# Substitutions in a minibinder against a HepT-like protein

The target was a bacterial HepT-like domain-containing protein.

Target sequence: MNSKLLKLAQEIKLEISFLEISIERSLLGWQRYLESNDQLYLDSVALGLHNFYSGLERLFEKVAKVVDGSLPSGANWHQLLLEQISLENPERRPALISVESRKALEEYRGLRHVVRNVYAFQLEPEKLRLLVESAPSIFTQIKTECLAFASFLEH

Starting binder: MSRLERALFTEEELREKGRKFIEEFFPPEQQEEAMKLFEEFLEALRNDDEEEIERLREKIEEYRDDEEYGNLYYFMSRFIDFVEDAEQ

The two are predicted to dock like this:
């Protein structure tokens, strides 16, 4: 077994654990927002969901670099990375995530745009509600897929 | 507002999450050192001590390419980044 691939498998598992914490933080923030109407909690929700997506994107970049040997570039590289990881690389690896997971993640990829807005207190609670409420089920699916991929790297 | 308050977890909740992380991912012979570094990180966060956080980043650099102790580098750097990302 290639020691670089074993290290990558371990890093995937570690990152999945950090992603779980990010989801938990977003859920707690959303609950606190509902109880208080305090804008600070909406900011925490948005940040937590952004960190969830950014952590996944970092994980996908590591797989693309270590396994595929190539990363997308250009203005739309975020979208191209999701596409790359959702497709089999016949000589190197199976798809890391399903097409269903890729489509679900497109909604979270847009949070980069929202979180980086100058007017953070203009966050729309209803859009965040949809994302935070769907995040646990989407994470469970992606966690299963990523752990299966880590097993592939180990064997 | 401290970094801990923005993380929405109490210091004790973070300590427990870190402890579970260490127990799951580290061989027994590394767990004491990992816990020690993590506790130093929690103290630095409590005190909002940027110099101590930077010292910890420098200290873990010794493990970056270590075949046996690379998990320590990954764990500490990711936890530090996790808390610091809350400031973005």

All structures and binding outcomes here are in silico predictions rather than measurements.

## Helix 2 and the target's Lys13 and Leu14

The first candidate carried p.Phe25Tyr in binder helix 2, where the phenylalanine rested against target Lys13 and Leu14. Predicted affinity fell relative to the starting design, which remained the parent sequence. No reliable binding pose emerged, but the added hydroxyl may have been hard to accommodate in that arrangement.

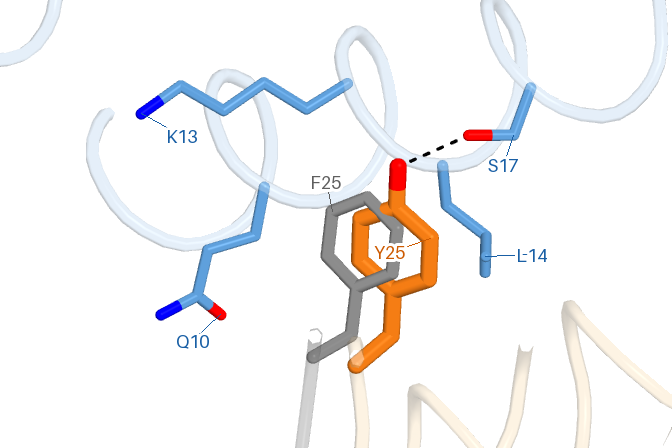
The p.Phe25Tyr site, with the old side chain in gray, the new one in orange, and target Gln10, Lys13, Leu14 and Ser17 in blue. These views use one predicted model apiece and draw its polar contacts as dashes; the discussion ignores those that don't recur across predictions.

## Helix 5 and the target's Phe18

In helix 5, p.Phe79Asp replaced a ring that lay against target Phe18. This candidate underperformed in silico and could not be placed on the target with confidence. A carboxylate beside an aromatic ring probably lost water without gaining a polar partner.

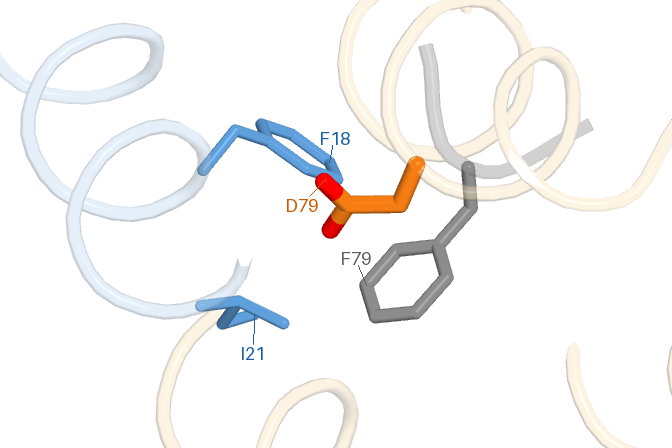
The p.Phe79Asp variant overlaid on the parent's pose, near target Phe18 and Ile21.

The next candidate combined p.Arg6Leu, p.Arg78Leu and p.Ala86Ser. Arg6 in helix 1 had grazed target Arg25 and Ser44, and Ala86 in helix 5 had grazed target Arg25 and Leu47. Arg78, also in helix 5, had formed a salt bridge with target Glu15 and leaned on Phe18, close to the like-charged Arg58. Predicted affinity dropped, and the pose was uncertain. Losing the salt bridge was a plausible cause, though the three effects could not be separated.

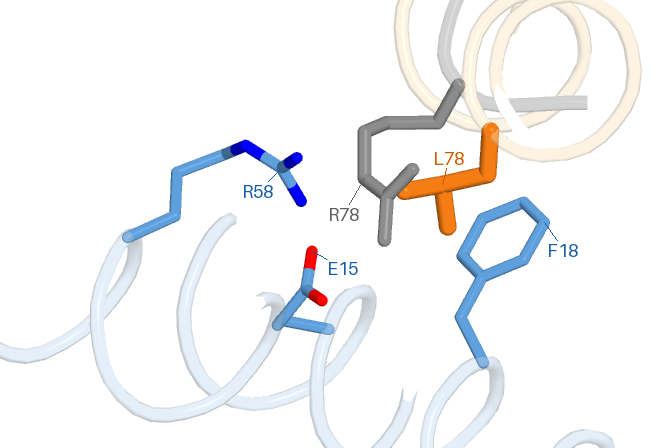
The p.Arg78Leu substitution overlaid on the parent's pose, with target Glu15, Phe18 and Arg58.

A single substitution, p.Arg78Ala, then changed that same partner of target Glu15 and Phe18. It too underperformed the parent sequence in silico, with no dependable pose. Alanine could neither pair with the glutamate nor cover much of the ring, which apparently outweighed any relief from repulsion by target Arg58.

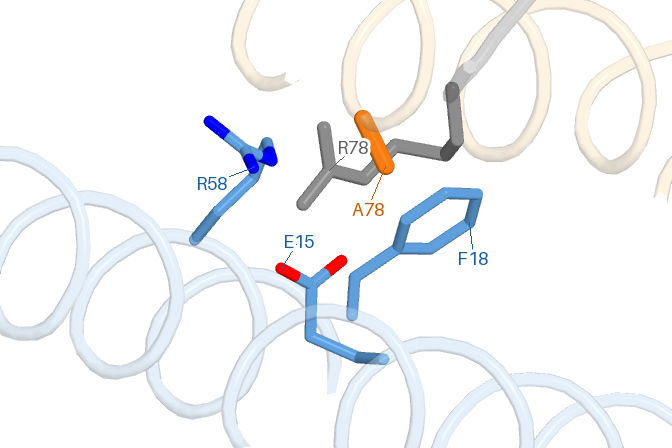
The p.Arg78Ala site beside target Glu15, Phe18 and Arg58.

With p.Phe79Pro, the other ring against target Phe18 at this stretch of helix 5 was exchanged for proline. Predicted affinity rose, and this candidate became the parent sequence. Pro79 sat against target Ile21. Binder Leu8 gained contact with target Gly29 and Arg32, and binder Leu72 with target Leu14. Meanwhile, binder Phe21 left target Ser17 and Phe18, and binder Tyr74 lost its packing on Leu14. Proline usually strains a helix, but here a compact side chain, nonpolar unlike aspartate, may have let the surfaces settle together differently.

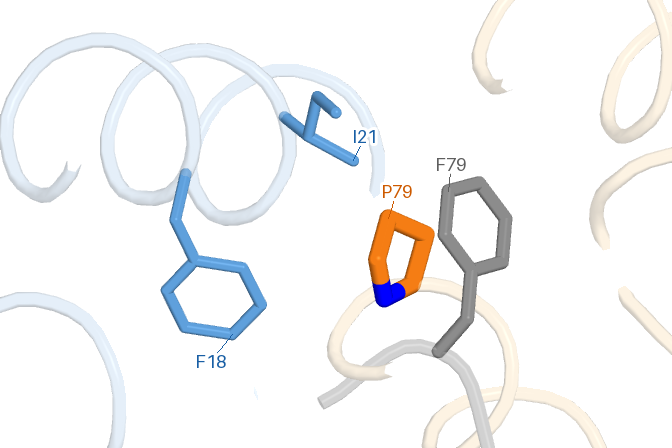
The p.Phe79Pro site near target Phe18 and Ile21, with the old binder overlaid on the new pose.

## Helices 1 and 2

On the Pro79 parent sequence, p.Ala7Leu enlarged a helix 1 residue that had no consistent contact with the target. Predicted affinity fell sharply, and no trustworthy pose was found. The contacts offered no explanation.

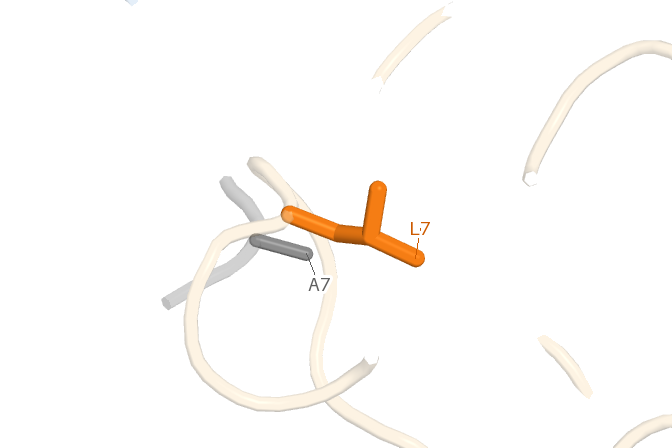
The p.Ala7Leu variant overlaid on the parent's pose, with no target residue near enough to be drawn.

Next came p.Phe25His, at the helix 2 ring that now touched target Lys13, Leu14 and Ser17. The candidate underperformed by a wide margin in silico, and its placement was unresolved. Histidine is smaller and more polar than phenylalanine, and it may have fitted this patch poorly with the neighbouring binder residues unchanged.

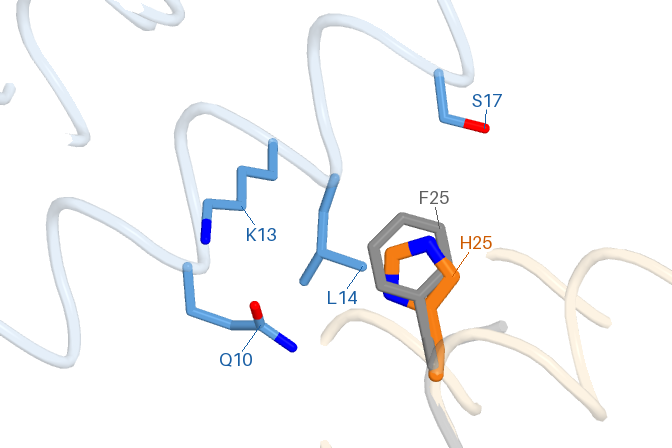
The p.Phe25His variant overlaid on the parent's pose, facing target Gln10, Lys13, Leu14 and Ser17.

Also in helix 2, p.Lys17Arg altered a lysine that lay along target Ile21 and made a salt bridge with Glu24. Predicted affinity fell steeply, leaving no credible pose. Since the charge was preserved, the bulkier, flat guanidinium group may have been unable to reproduce lysine's fit.

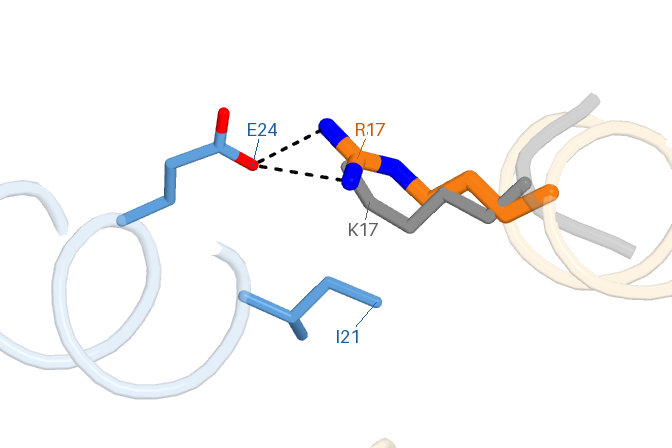
The p.Lys17Arg site with target Ile21 and Glu24.

## Position 82 and the rings of helix 2

Binder Phe82 in helix 5 was nestled among target Phe18, Ile21, Ser22 and Arg25 when p.Phe82Glu was tried. The result was a large fall in predicted affinity and an uncertain pose. Although glutamate could in principle pair with target Arg25, the site seemed to need a broad nonpolar surface more than a charge.

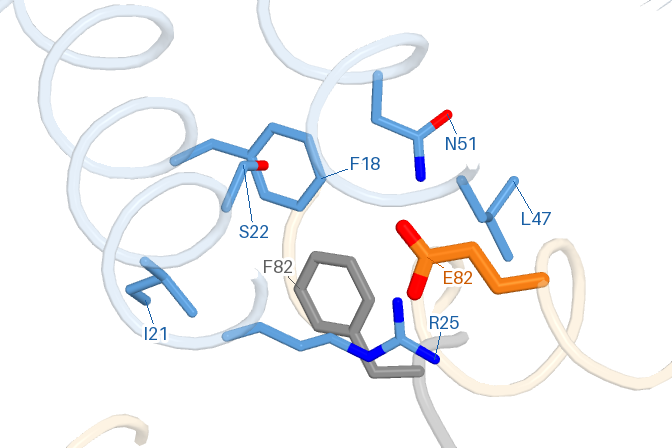
The p.Phe82Glu variant overlaid on the parent's pose, among target Phe18, Ile21, Ser22, Arg25, Leu47 and Asn51.

Another candidate brought together p.Phe25Ala, p.Leu72Ala and p.Phe82His. Phe25 had covered target Lys13, Leu14 and Ser17, Leu72 in helix 5 had touched target Leu14, and Phe82 had contacted target Phe18, Ile21, Ser22 and Arg25. It badly underperformed in silico, again without a settled pose. All three substitutions removed hydrophobic surface, a likely reason, but none could be blamed individually.

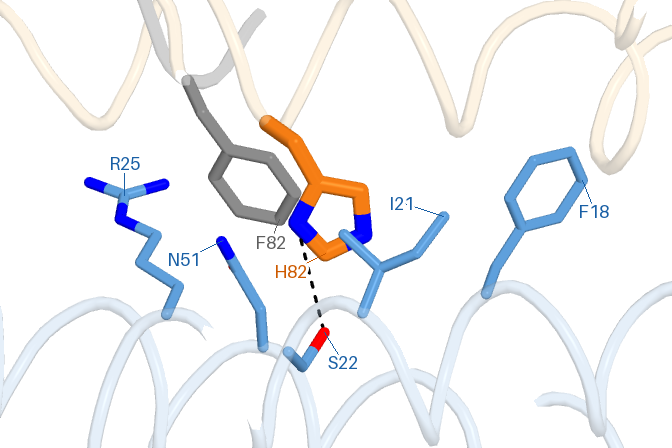
The p.Phe82His site with target Phe18, Ile21, Ser22, Arg25 and Asn51.

The following candidate combined p.Ala7Leu, p.Phe21Ile and p.Phe25His. In the parent sequence, Ala7 made no lasting target contact, Phe21 in helix 2 rested on target Leu14, and Phe25 lay against target Lys13, Leu14 and Ser17. Predicted affinity rose sharply, and all three were carried forward in a new parent sequence.

The binder shifted on the target. Its Ile21 packed against target Ser17 and Phe18, while His25 kept contact with Lys13 and Leu14 and hydrogen-bonded to Ser17. Binder Leu7 only brushed target Arg25. Elsewhere, binder Leu8 traded packing on target Gly29 and Arg32 for Ser44, and binder Phe9 left target Ile21. Binder Tyr74 gained packing on target Leu14 and a hydrogen bond to Glu15.

Two of these substitutions had each lowered predicted affinity greatly on their own, so their effects depended on context. The smaller isoleucine, one helical turn from His25, may have allowed the histidine to reach its hydrogen-bond partner. However, p.Phe21Ile was never tested alone, so the gain belonged to the combination.

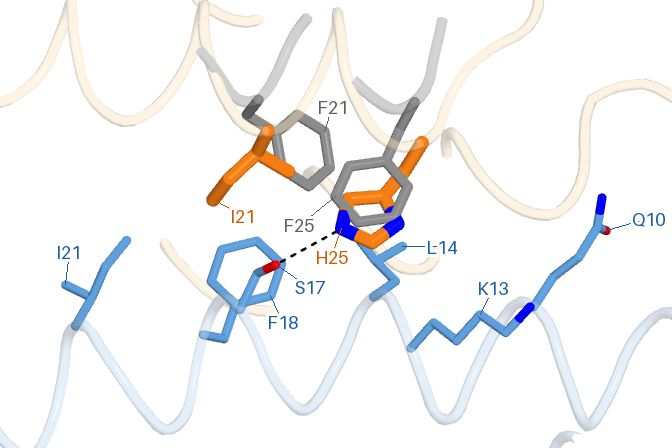
The p.Phe25His and p.Phe21Ile sites against target Gln10, Lys13, Leu14, Ser17, Phe18 and Ile21.

## Helix 5 and the target's Glu15, Arg58 and Lys62

In helix 5, p.Tyr74Asn replaced the tyrosine that lay on target Leu14 and Glu15 and hydrogen-bonded to the latter. This candidate outperformed the parent sequence in silico and took its place. Asn74 gave up those contacts and formed a hydrogen bond with target Lys62. A short amide, whose oxygen can accept a bond from lysine, apparently suited this charged region better than a large ring.

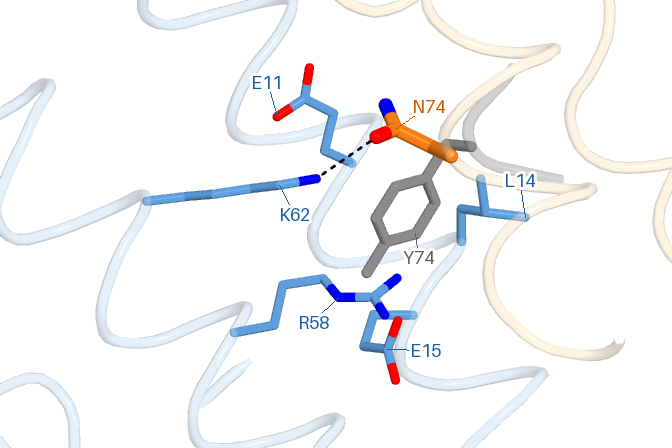
The p.Tyr74Asn site with target Glu11, Leu14, Glu15, Arg58 and Lys62.

A charge reversal, p.Arg78Glu, came next. Arg78 now packed against target Glu15 and Phe18, made a salt bridge with Glu15 and hydrogen-bonded to Asn51, still near Arg58. Predicted affinity dropped a long way. Glu78 stayed on Phe18 and did form a salt bridge with target Arg58, but it sat near the like-charged Glu15 and lost the bond to Asn51. Binder Asp81 also lost its own salt bridge with Arg58. The new ion pair therefore seemed only to displace an existing one, while the attraction to Glu15 turned into repulsion.

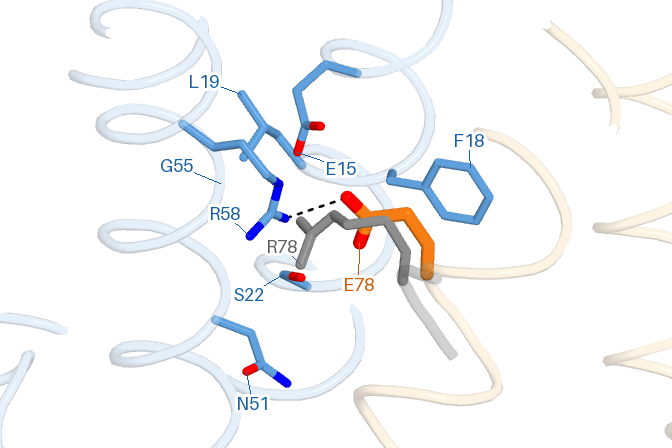
The p.Arg78Glu site surrounded by target Glu15, Phe18, Asn51 and Arg58.

Then p.Phe9Trp, p.Arg78Lys and p.Phe82Ile were introduced together. Phe9, in a loop, had rested on target Glu24, Arg25 and Leu28. Arg78 had engaged target Glu15, Phe18 and Asn51, and Phe82 had packed against target Arg25, Leu47 and Asn51. In silico, the candidate greatly underperformed the parent sequence.

Trp9 kept the old contacts and added target Ile21. Lys78 retained the Glu15 salt bridge and the Phe18 contact but lost the hydrogen bond to Asn51, and Ile82 only skimmed target Arg25 and Asn51. A backbone hydrogen bond between binder Leu7 and target Arg25 also disappeared. The thinner contacts around Asn51 may have mattered, though no single substitution was isolated.

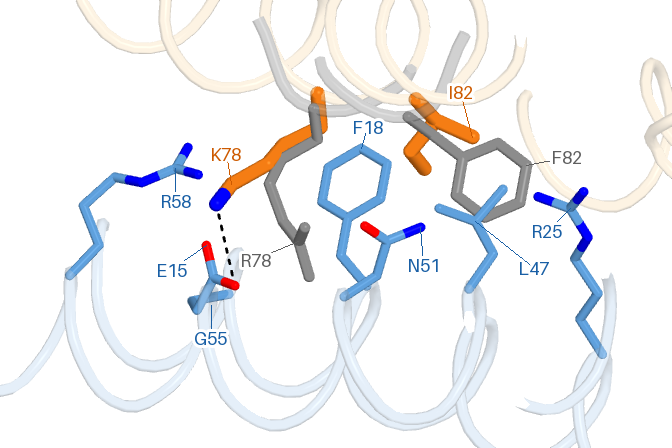
The p.Arg78Lys and p.Phe82Ile sites with target Glu15, Phe18, Arg25, Leu47, Asn51 and Arg58.

## Position 75 and the loop before helix 5

With p.Phe75Ile, a helix 5 ring that lay against target Phe18 became a branched aliphatic side chain. Predicted affinity fell heavily. Ile75 still touched Phe18, and binder Asn74 gained contact with target Leu14. However, binder Arg78 lost its packing on target Glu15, Asp81 its salt bridge with target Arg58, and Phe82 its contact with target Leu47. The change of shape may have unseated much of the helix.

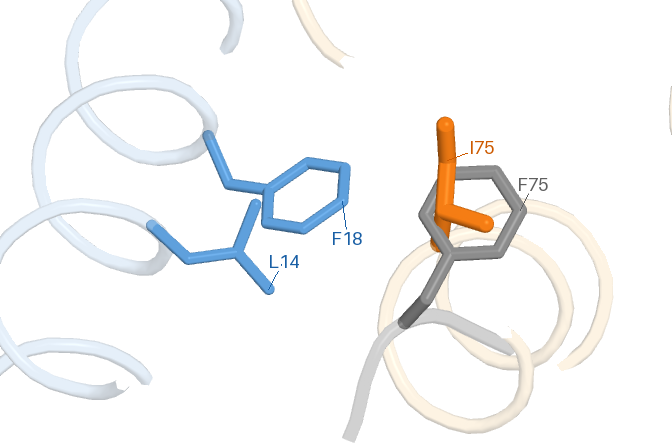
The p.Phe75Ile site beside target Leu14 and Phe18.

At the same partner of target Phe18, p.Phe75Tyr added just a hydroxyl. This candidate also underperformed by a large margin in silico. Tyr75 still packed on Phe18, so the contacts did not account for the drop. Taken with the isoleucine result, it suggested a snug site sensitive to both shape and polarity.

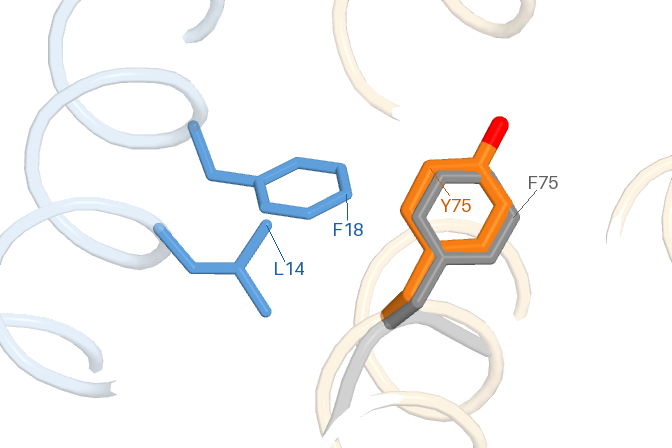
The p.Phe75Tyr site beside target Leu14 and Phe18.

In the loop before helix 5, p.Glu67Arg reversed the charge of a residue that only grazed target Lys7. Predicted affinity fell markedly. Arg67 made no persistent target contact. Binder Arg6 replaced Leu7 as the backbone hydrogen-bond partner of target Arg25, binder Phe9 gained contact with target Ile21, and binder Arg78 lost its packing on target Glu15. A lost attraction to target Lys7 may have contributed, but so faint a contact did not readily explain so large a change.

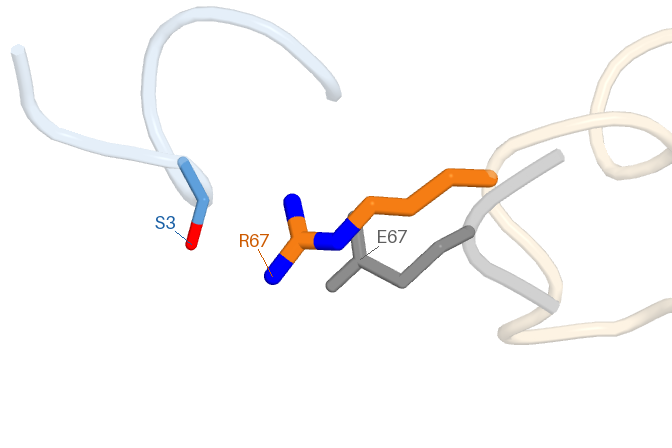
The p.Glu67Arg site near target Ser3, with the old binder overlaid on the new pose.

## What the predictions favor at this interface

The best design was the Asn74 parent sequence, carrying p.Ala7Leu, p.Phe21Ile, p.Phe25His, p.Tyr74Asn and p.Phe79Pro. It far outperformed the starting design in silico, and its interface was modelled with confidence.

Final binder: MSRLERLLFTEEELREKGRKIIEEHFPPEQQEEAMKLFEEFLEALRNDDEEEIERLREKIEEYRDDEEYGNLYNFMSRPIDFVEDAEQ

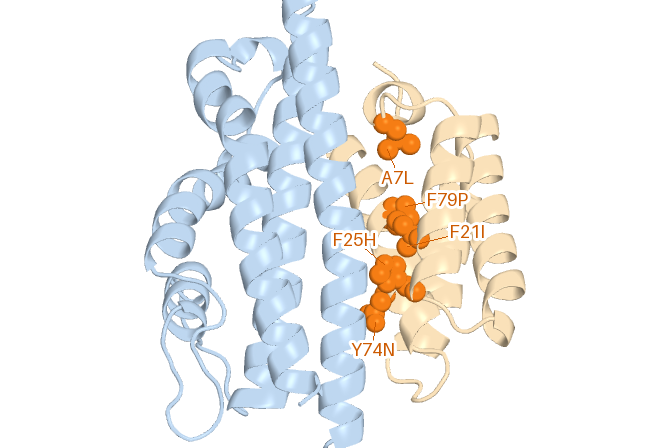
The whole final complex, with the target in pale blue, the binder in pale orange and the side chains that differ from the start as orange spheres.

The predictions favored nonpolar cover for target Phe18, supplied by binder Ile21, Phe75, Pro79 and the stem of Arg78. Position 75 did best as phenylalanine and position 79 as compact proline. Phe82 provided another broad ring, against target Arg25, Leu47 and Asn51. Binder Leu8 and Phe9 covered the region around target Arg25 and Leu28, although neither was varied alone.

Around that packing, the predictions favored closely matched polar partners. Binder Lys17 paired with target Glu24, Arg78 with target Glu15 and Asn51, and a short Asn74 with target Lys62, while binder Ser77 and Asp81 engaged target Arg58. His25, bonded to target Ser17, was favored only in the company of Leu7 and Ile21.

The substitutions to avoid, by these predictions, were acids at binder positions 78, 79 and 82, truncation of Arg78, and arginine at position 67. Even the conservative p.Lys17Arg and p.Phe75Tyr were strongly disfavored, so keeping a charge or a ring was not enough to preserve predicted affinity.